# A minibinder against a predicted transcriptional regulator from Eubacteriales

The starting design is a 64-residue helical minibinder that meets its target, a predicted transcriptional regulator from Eubacteriales, with helix 2, helix 3 and the loop between them. Every structure and binding outcome here is computed, and nothing has been measured.

Target: MEELLLSESEYKLMNIIWDNAPIESGKLVKLCEANLTWKKSTTYTMLKRLCTKNIVTNKDSVVEYVIPREKVQKVESKHLIDRSFGGSLPAFVSAFLGGSKITEGEADELIELIEKYKNNNER

Starting binder: SPLSREERQRRFARAARIQRERERAAGRELDPEVLATAYEIVEENPGDLEEEEDIVDLLAVLNQ

Predicted complex (target, then binder):
Amino acid sequence: MEELLLSESEYKLMNIIWDNAPIESGKLVKLCEANLTWKKSTTYTMLKRLCTKNIVTNKDSVVEYVIPREKVQKVESKHLIDRSFGGSLPAFVSAFLGGSKITEGEADELIELIEKYKNNNER
Amino acid sequence: SPLSREERQRRFARAARIQRERERAAGRELDPEVLATAYEIVEENPGDLEEEEDIVDLLAVLNQ
Repeated sequence: MEELLLSESEYKLMNIIWDNAPIESGKLVKLCEANLTWKKSTTYTMLKRLCTKNIVTNKDSVVEYVIPREKVQKVESKHLIDRSFGGSLPAFVSAFLGGSKITEGEADELIELIEKYKNNNER
Repeated sequence: SPLSREERQRRFARAARIQRERERAAGRELDPEVLATAYEIVEENPGDLEEEEDIVDLLAVLNQ
């Protein structure tokens, strides 16, 4: 679980891998240069680190992810809420919405999700 | 790749020598594990890390 708390750079690379895998490593390097302004050396270093953590594979120069985006999002969200908001989802939402606006569509989606989760907890 | 294994090995050796000298001038050593990792990366991605300058950069980043 702790290994899935990605650094900013690791997350940037993973976004490209999640969107483009399976991808040849040389092409991944070109995407990282175009989108992140990374040198080739940086990309290969970061890729090797992710391989060592078993988050991605690079076999025969073909890069594929092992860990899906949704799993990383879950771990990072939980960690943020625990660390910065005392484990309080309401505190996080309050802080995020303070001084900001959400669309009516976003509000409706959130309400629907809260109701769904609340109903599952009543079992 | 069109480069022979011997030529790739010679390029890696030269890059390692260059970077070791730079690290020592900066008061650091080039970590043997960094050398092993860089060699693996070069071998795993044939055709893309064949230029000496690219290998030097790789070693520098890995040794940070």

The site centers on a target helix carrying K40, S41, Y44, T45 and K48. Binder helix 2 faces target K48, the loop lies against target K40 and Y44, and helix 3 covers target S41 and T45. Each candidate is compared with the reference, the best design so far.

## The two binder helices

The first candidate is L59I, in helix 3, where leucine makes no steady target contact. Given this mutation, the binder is predicted to bind about as well as before. Isoleucine makes no steady contact either, and the starting design remains the reference.

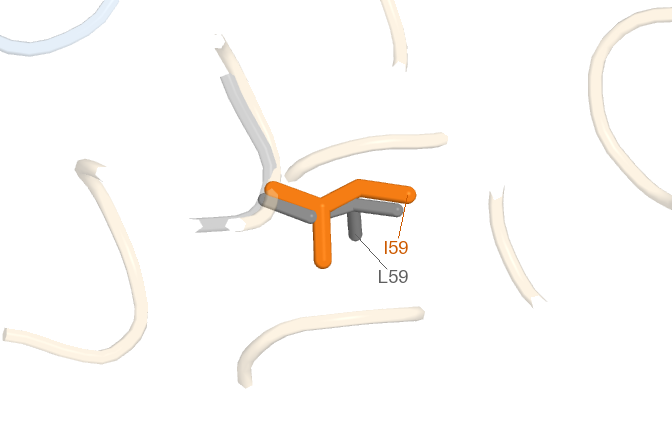
L59I, with no target residue close enough to draw; close-ups show the old side chain in gray, the new one in orange and target residues in blue. Throughout, dashed lines are the polar contacts of just the one model drawn; some don't hold up in repeat predictions, and the text doesn't count them.

T37S shortens a helix 2 threonine that rests against target K48. In simulations, this variant binds far less favorably than the reference, with no reliable placement on the target. Serine keeps the hydroxyl but lacks the methyl group, which may support the lysine's hydrocarbon stem.

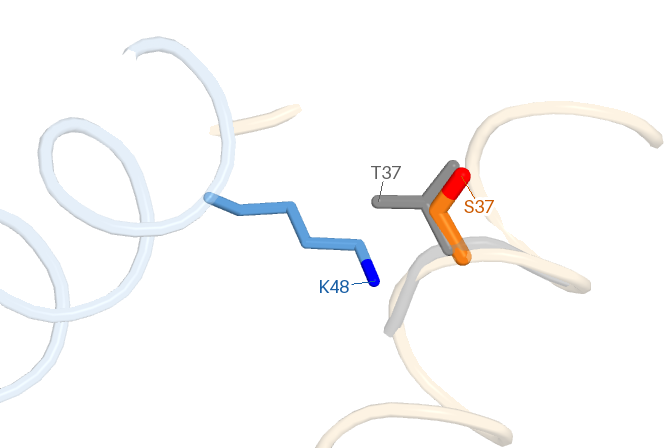
T37S overlaid on the reference pose, with target K48.

D57T replaces a helix 3 aspartate that only grazes target K39 and S41. As modeled, it appears to impair binding severely, and the complex becomes uncertain. Such light contacts hardly explain this, though a side chain that branches close to the backbone may suit this spot poorly.

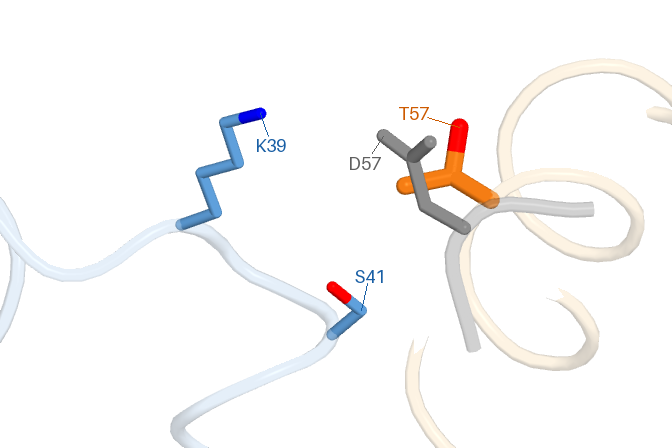
D57T with target K39 and S41.

E40S/L62Q changes a helix 2 glutamate that forms a salt bridge with target K48 and a helix 3 leucine that lies on target T45. The predicted consequence is weakened binding. Binder Q62 still meets T45, but binder S40 scarcely reaches K48. Binder T37 also loses K48, and binder E44 loses its backbone hydrogen bond to target S61. The missing salt bridge is a plausible cause, although the two mutations cannot be separated.

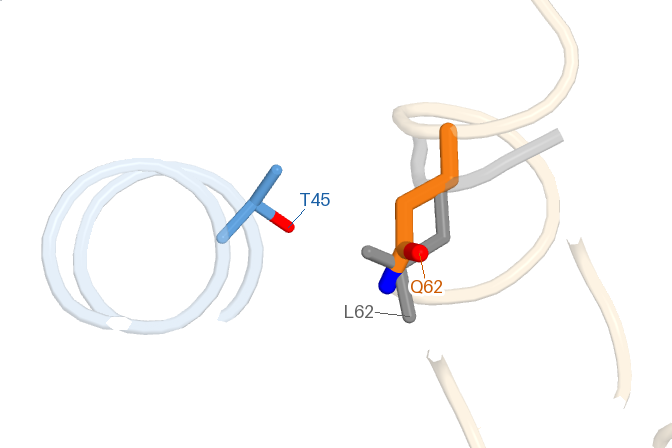
L62Q with target T45.

E40K/L62Y revisits the same partners of target K48 and T45. With this pair in place, predicted binding falls sharply and no dependable pose emerges. A lysine facing K48 would turn attraction into repulsion, and tyrosine may crowd T45. Either could be responsible.

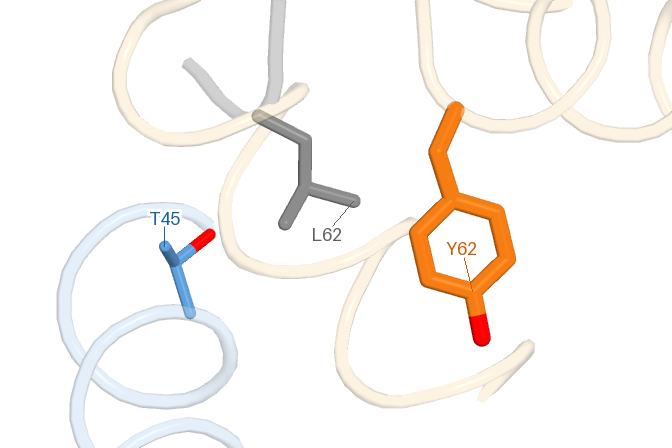
L62Y overlaid on the reference pose, with target T45.

V61Y puts an aromatic ring in helix 3, where valine sits against target T45. I read the prediction as a loss for binding. The tyrosine touches both target T42 and T45, yet binder T37 loses its contact with target K48. The larger side chain may gain its extra contact by nudging the rest of the binder out of place.

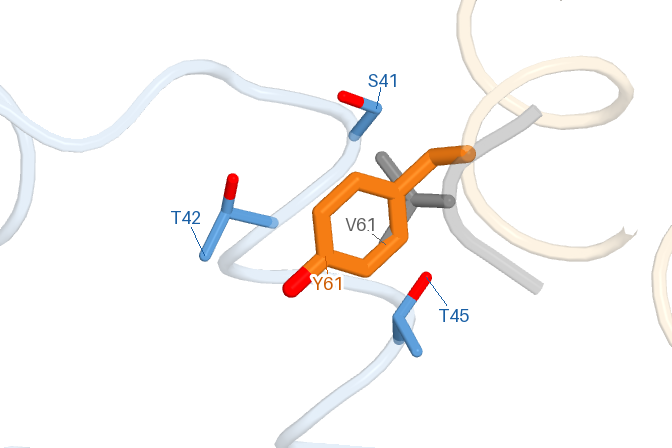
V61Y with target S41, T42 and T45.

E40Q/E44Y replaces both helix 2 glutamates that pair with target K48, of which E44 also makes the backbone hydrogen bond to target S61. A binder with these mutations is expected to bind far worse, and its position is unresolved. Neither replacement is charged, so K48 is probably left without a salt bridge, though tyrosine's bulk may also contribute.

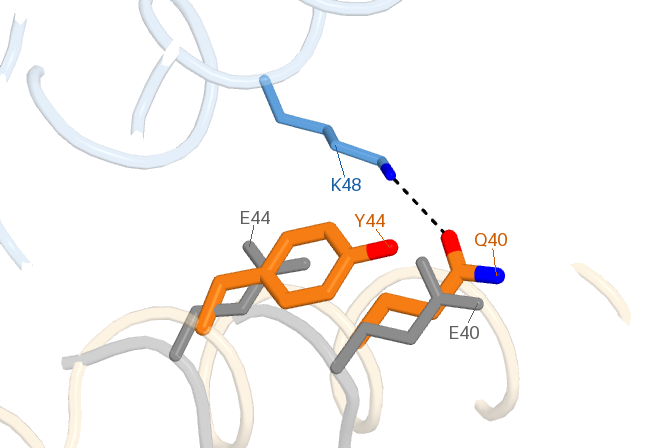
E40Q/E44Y with target K48.

L58F enlarges a helix 3 leucine that nestles against target S41. The simulated variant binds much less favorably than the reference and finds no convincing pose. The rigid ring may not fit the space that leucine fills.

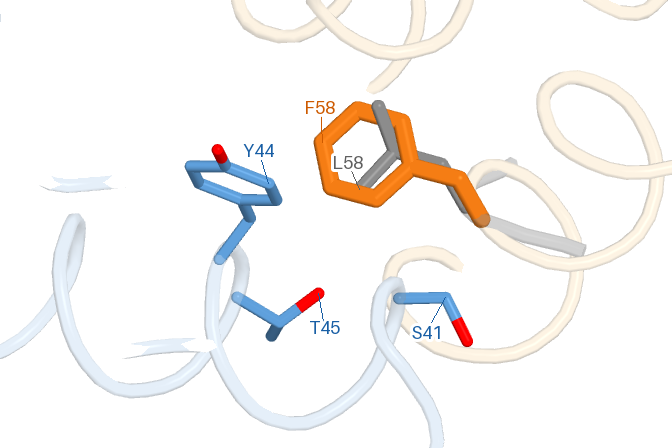
L58F overlaid on the reference pose, with target S41, Y44 and T45.

T37A/L62D alters the binder residues resting on target K48 and T45, respectively. In the model, it appears to impair binding. Neither new residue holds a steady contact. Binder E44 and N45 lose their hydrogen bonds to target S61 and S25, respectively, and binder D48 no longer packs against target K40. Less nonpolar surface at both positions may loosen the fit, but the contacts do not explain why this pair fares less badly than T37S alone.

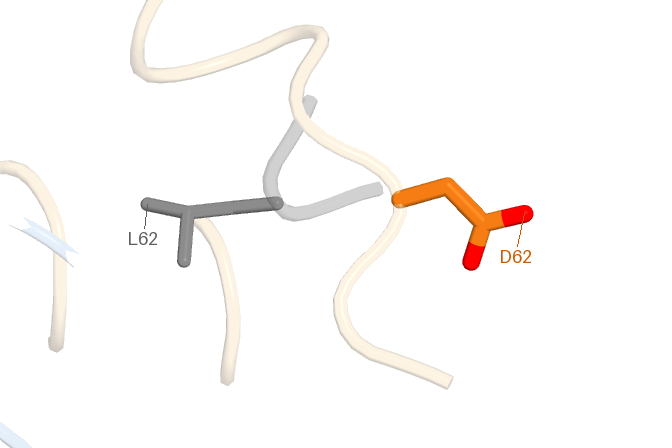
L62D with the reference binder overlaid on the new pose and no target residue close enough to draw.

V61T gives a hydroxyl to the helix 3 position where valine meets target T45. The predicted consequence is strengthened binding. Threonine keeps that contact, and it also packs against target S41 and hydrogen-bonds to it. Being nearly valine's shape, it probably gains a polar partner without the crowding suspected for tyrosine. V61T is carried forward in the new reference.

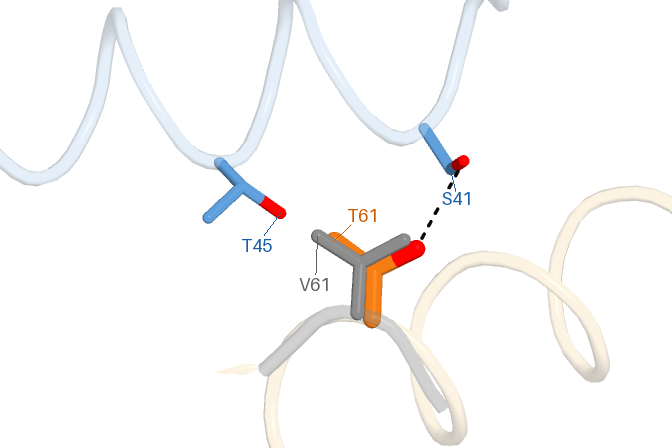
V61T with target S41 and T45.

L58M tries a flexible, unbranched side chain in place of the leucine against target S41. With it, modeled binding drops steeply. Methionine only brushes target S41 and T45, and two hydrogen bonds disappear: binder T61 to target S41, and binder E44 to target S61. Together with L58F, this suggests that leucine's shape matters and that hydrophobicity alone is insufficient.

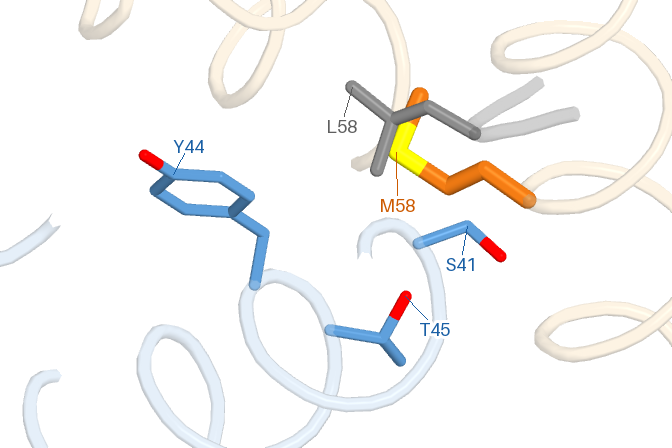
L58M with target S41, Y44 and T45.

## The connecting loop and its flanking helices

I41E/D48S changes two well-connected binder residues. I41, in helix 2, lies against target Y44 and K48. D48, in the loop, packs against target K40 and Y44, with a salt bridge and backbone hydrogen bond to the former and a hydrogen bond to the latter. As I see it, the prediction is a heavy loss for binding, with no trustworthy pose. Glutamate puts charge into a nonpolar contact and serine cannot keep the salt bridge, so both may contribute.

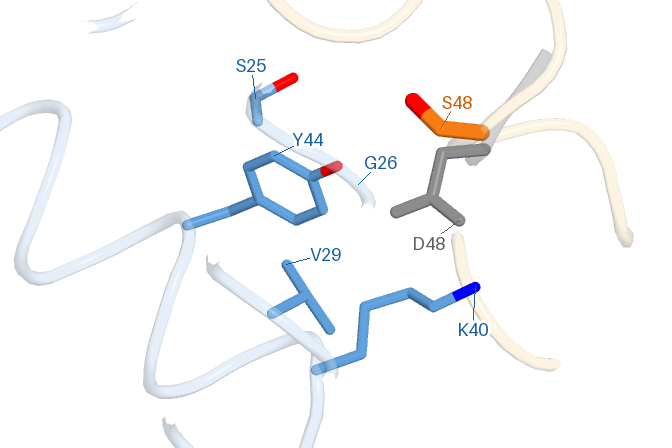
D48S overlaid on the reference pose, with target S25, G26, V29, K40 and Y44.

Y39R/E50Q changes one residue in helix 2 and one in the loop, neither in steady contact with the target. Given this pair, the binder is predicted to bind better. The new residues make no steady contacts either, so the interface offers no direct explanation. The pair makes an acidic binder less negative and might help its fold or long-range electrostatics, but neither mutation can be credited alone. Both join V61T in the new reference.

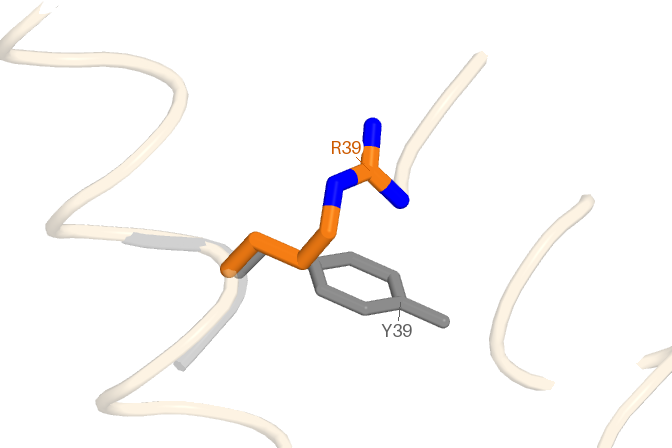
Y39R, with no target residue close enough to draw.

I41E/L49M replaces the isoleucine against target Y44 and K48, along with a loop leucine against target K40 and Y44. In simulations, the variant binds far less favorably than the reference, and its placement is uncertain. Both candidates containing I41E fare badly, which suggests that the target's tyrosine ring prefers a nonpolar neighbor, although I41E is never tested alone.

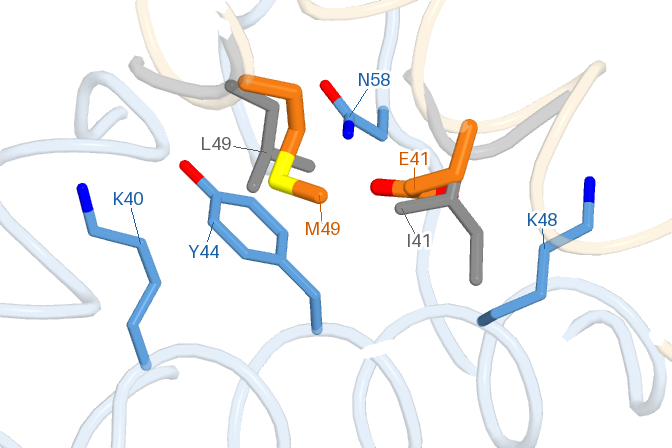
I41E/L49M overlaid on the reference pose, with target K40, Y44, K48 and N58.

N45Q lengthens a loop asparagine that hydrogen-bonds to target S25 and N58 and leans on target Y44. Modeling indicates that it greatly impairs binding. Glutamine keeps S25 and Y44 but loses the bond to N58. Packing is also lost between binder E40, D48 and D54 and target K48, G26 and K40, respectively. The amide is unchanged, so one extra carbon seems enough to disturb the fit.

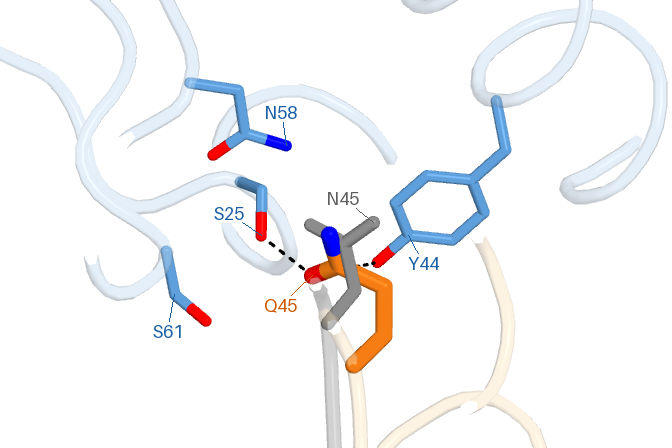
N45Q with target S25, Y44, N58 and S61.

D57Q returns to the helix 3 aspartate, which in this reference just grazes target S41. The predicted consequence is preserved binding, and the reference stands. Glutamine settles against S41 without evident benefit. The negative charge thus seems dispensable here, and the earlier D57T result may reflect threonine's shape, though that candidate had a different background.

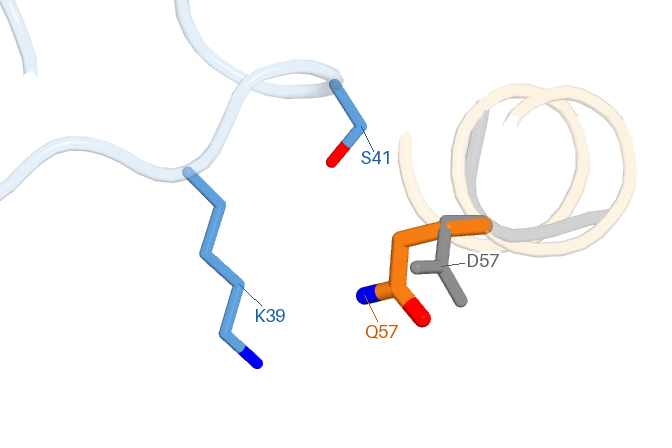
D57Q with target K39 and S41.

N45M/P46N replaces the loop asparagine bonded to target S25 and N58, and the adjacent proline, which lightly touches target S61. With these in place, predicted binding falls a long way. Binder N46 still skims S61, and methionine stays against target Y44 but makes neither hydrogen bond. Binder I41, E44 and D48 lose their contacts with target Y44, S61 and G26, respectively. The missing bonds are a likely cause, and removing proline may also slacken the loop.

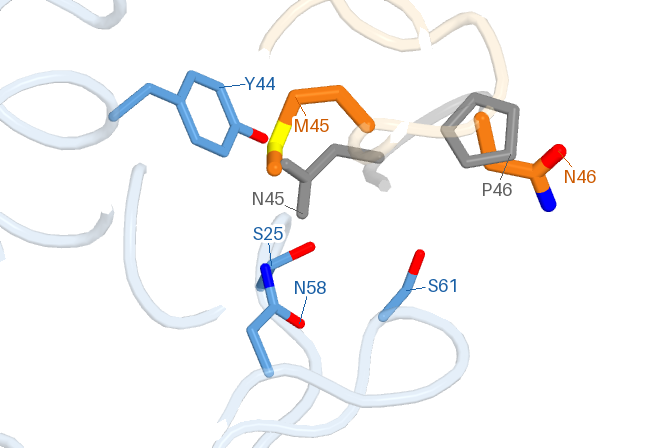
N45M/P46N with target S25, Y44, N58 and S61.

## The whole interface

The best design carries Y39R/E50Q/V61T. It is predicted to bind far better than the starting design, with a confidently modeled interface.

Final binder: SPLSREERQRRFARAARIQRERERAAGRELDPEVLATAREIVEENPGDLQEEEDIVDLLATLNQ

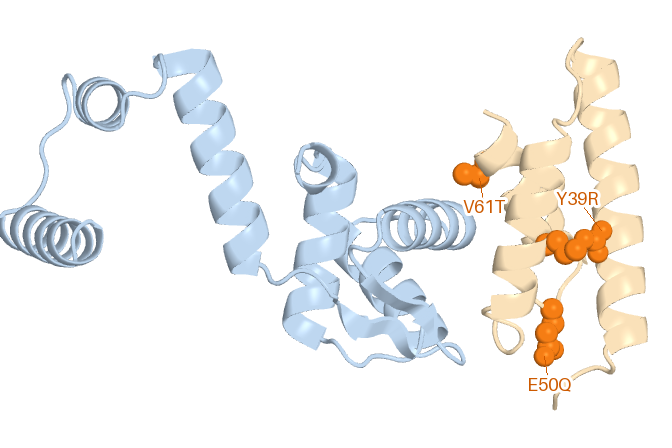
The final complex, with the target in pale blue, the binder in pale orange and the side chains that differ from the start as orange spheres.

The predictions favor acidic partners for the target's two central lysines: binder E40 and E44 for K48, and binder D48 and D54 for K40. Around target Y44 they favor keeping nonpolar I41 and L49 on the binder, along with N45, whose short amide reaches both target S25 and N58. Apart from N45, this evidence comes from paired mutations or, for D54, from contacts alone.

Over target S41 and T45, the favored binder residues are a small hydrogen-bonding threonine at 61 and leucine at 62. Binder T37 and L58 are also worth keeping, even though neither is among the final design's main contacts. Binder position 59 tolerates isoleucine and 57 tolerates glutamine, while R39 and Q50 are favored together from outside the interface.

The predictions argue against aromatic rings at binder positions 58 and 61, methionine at 58, threonine at 57, serine at 37 and longer side chains at 45. They also discourage putting charge at binder position 41 or removing the acids that face the target's lysines.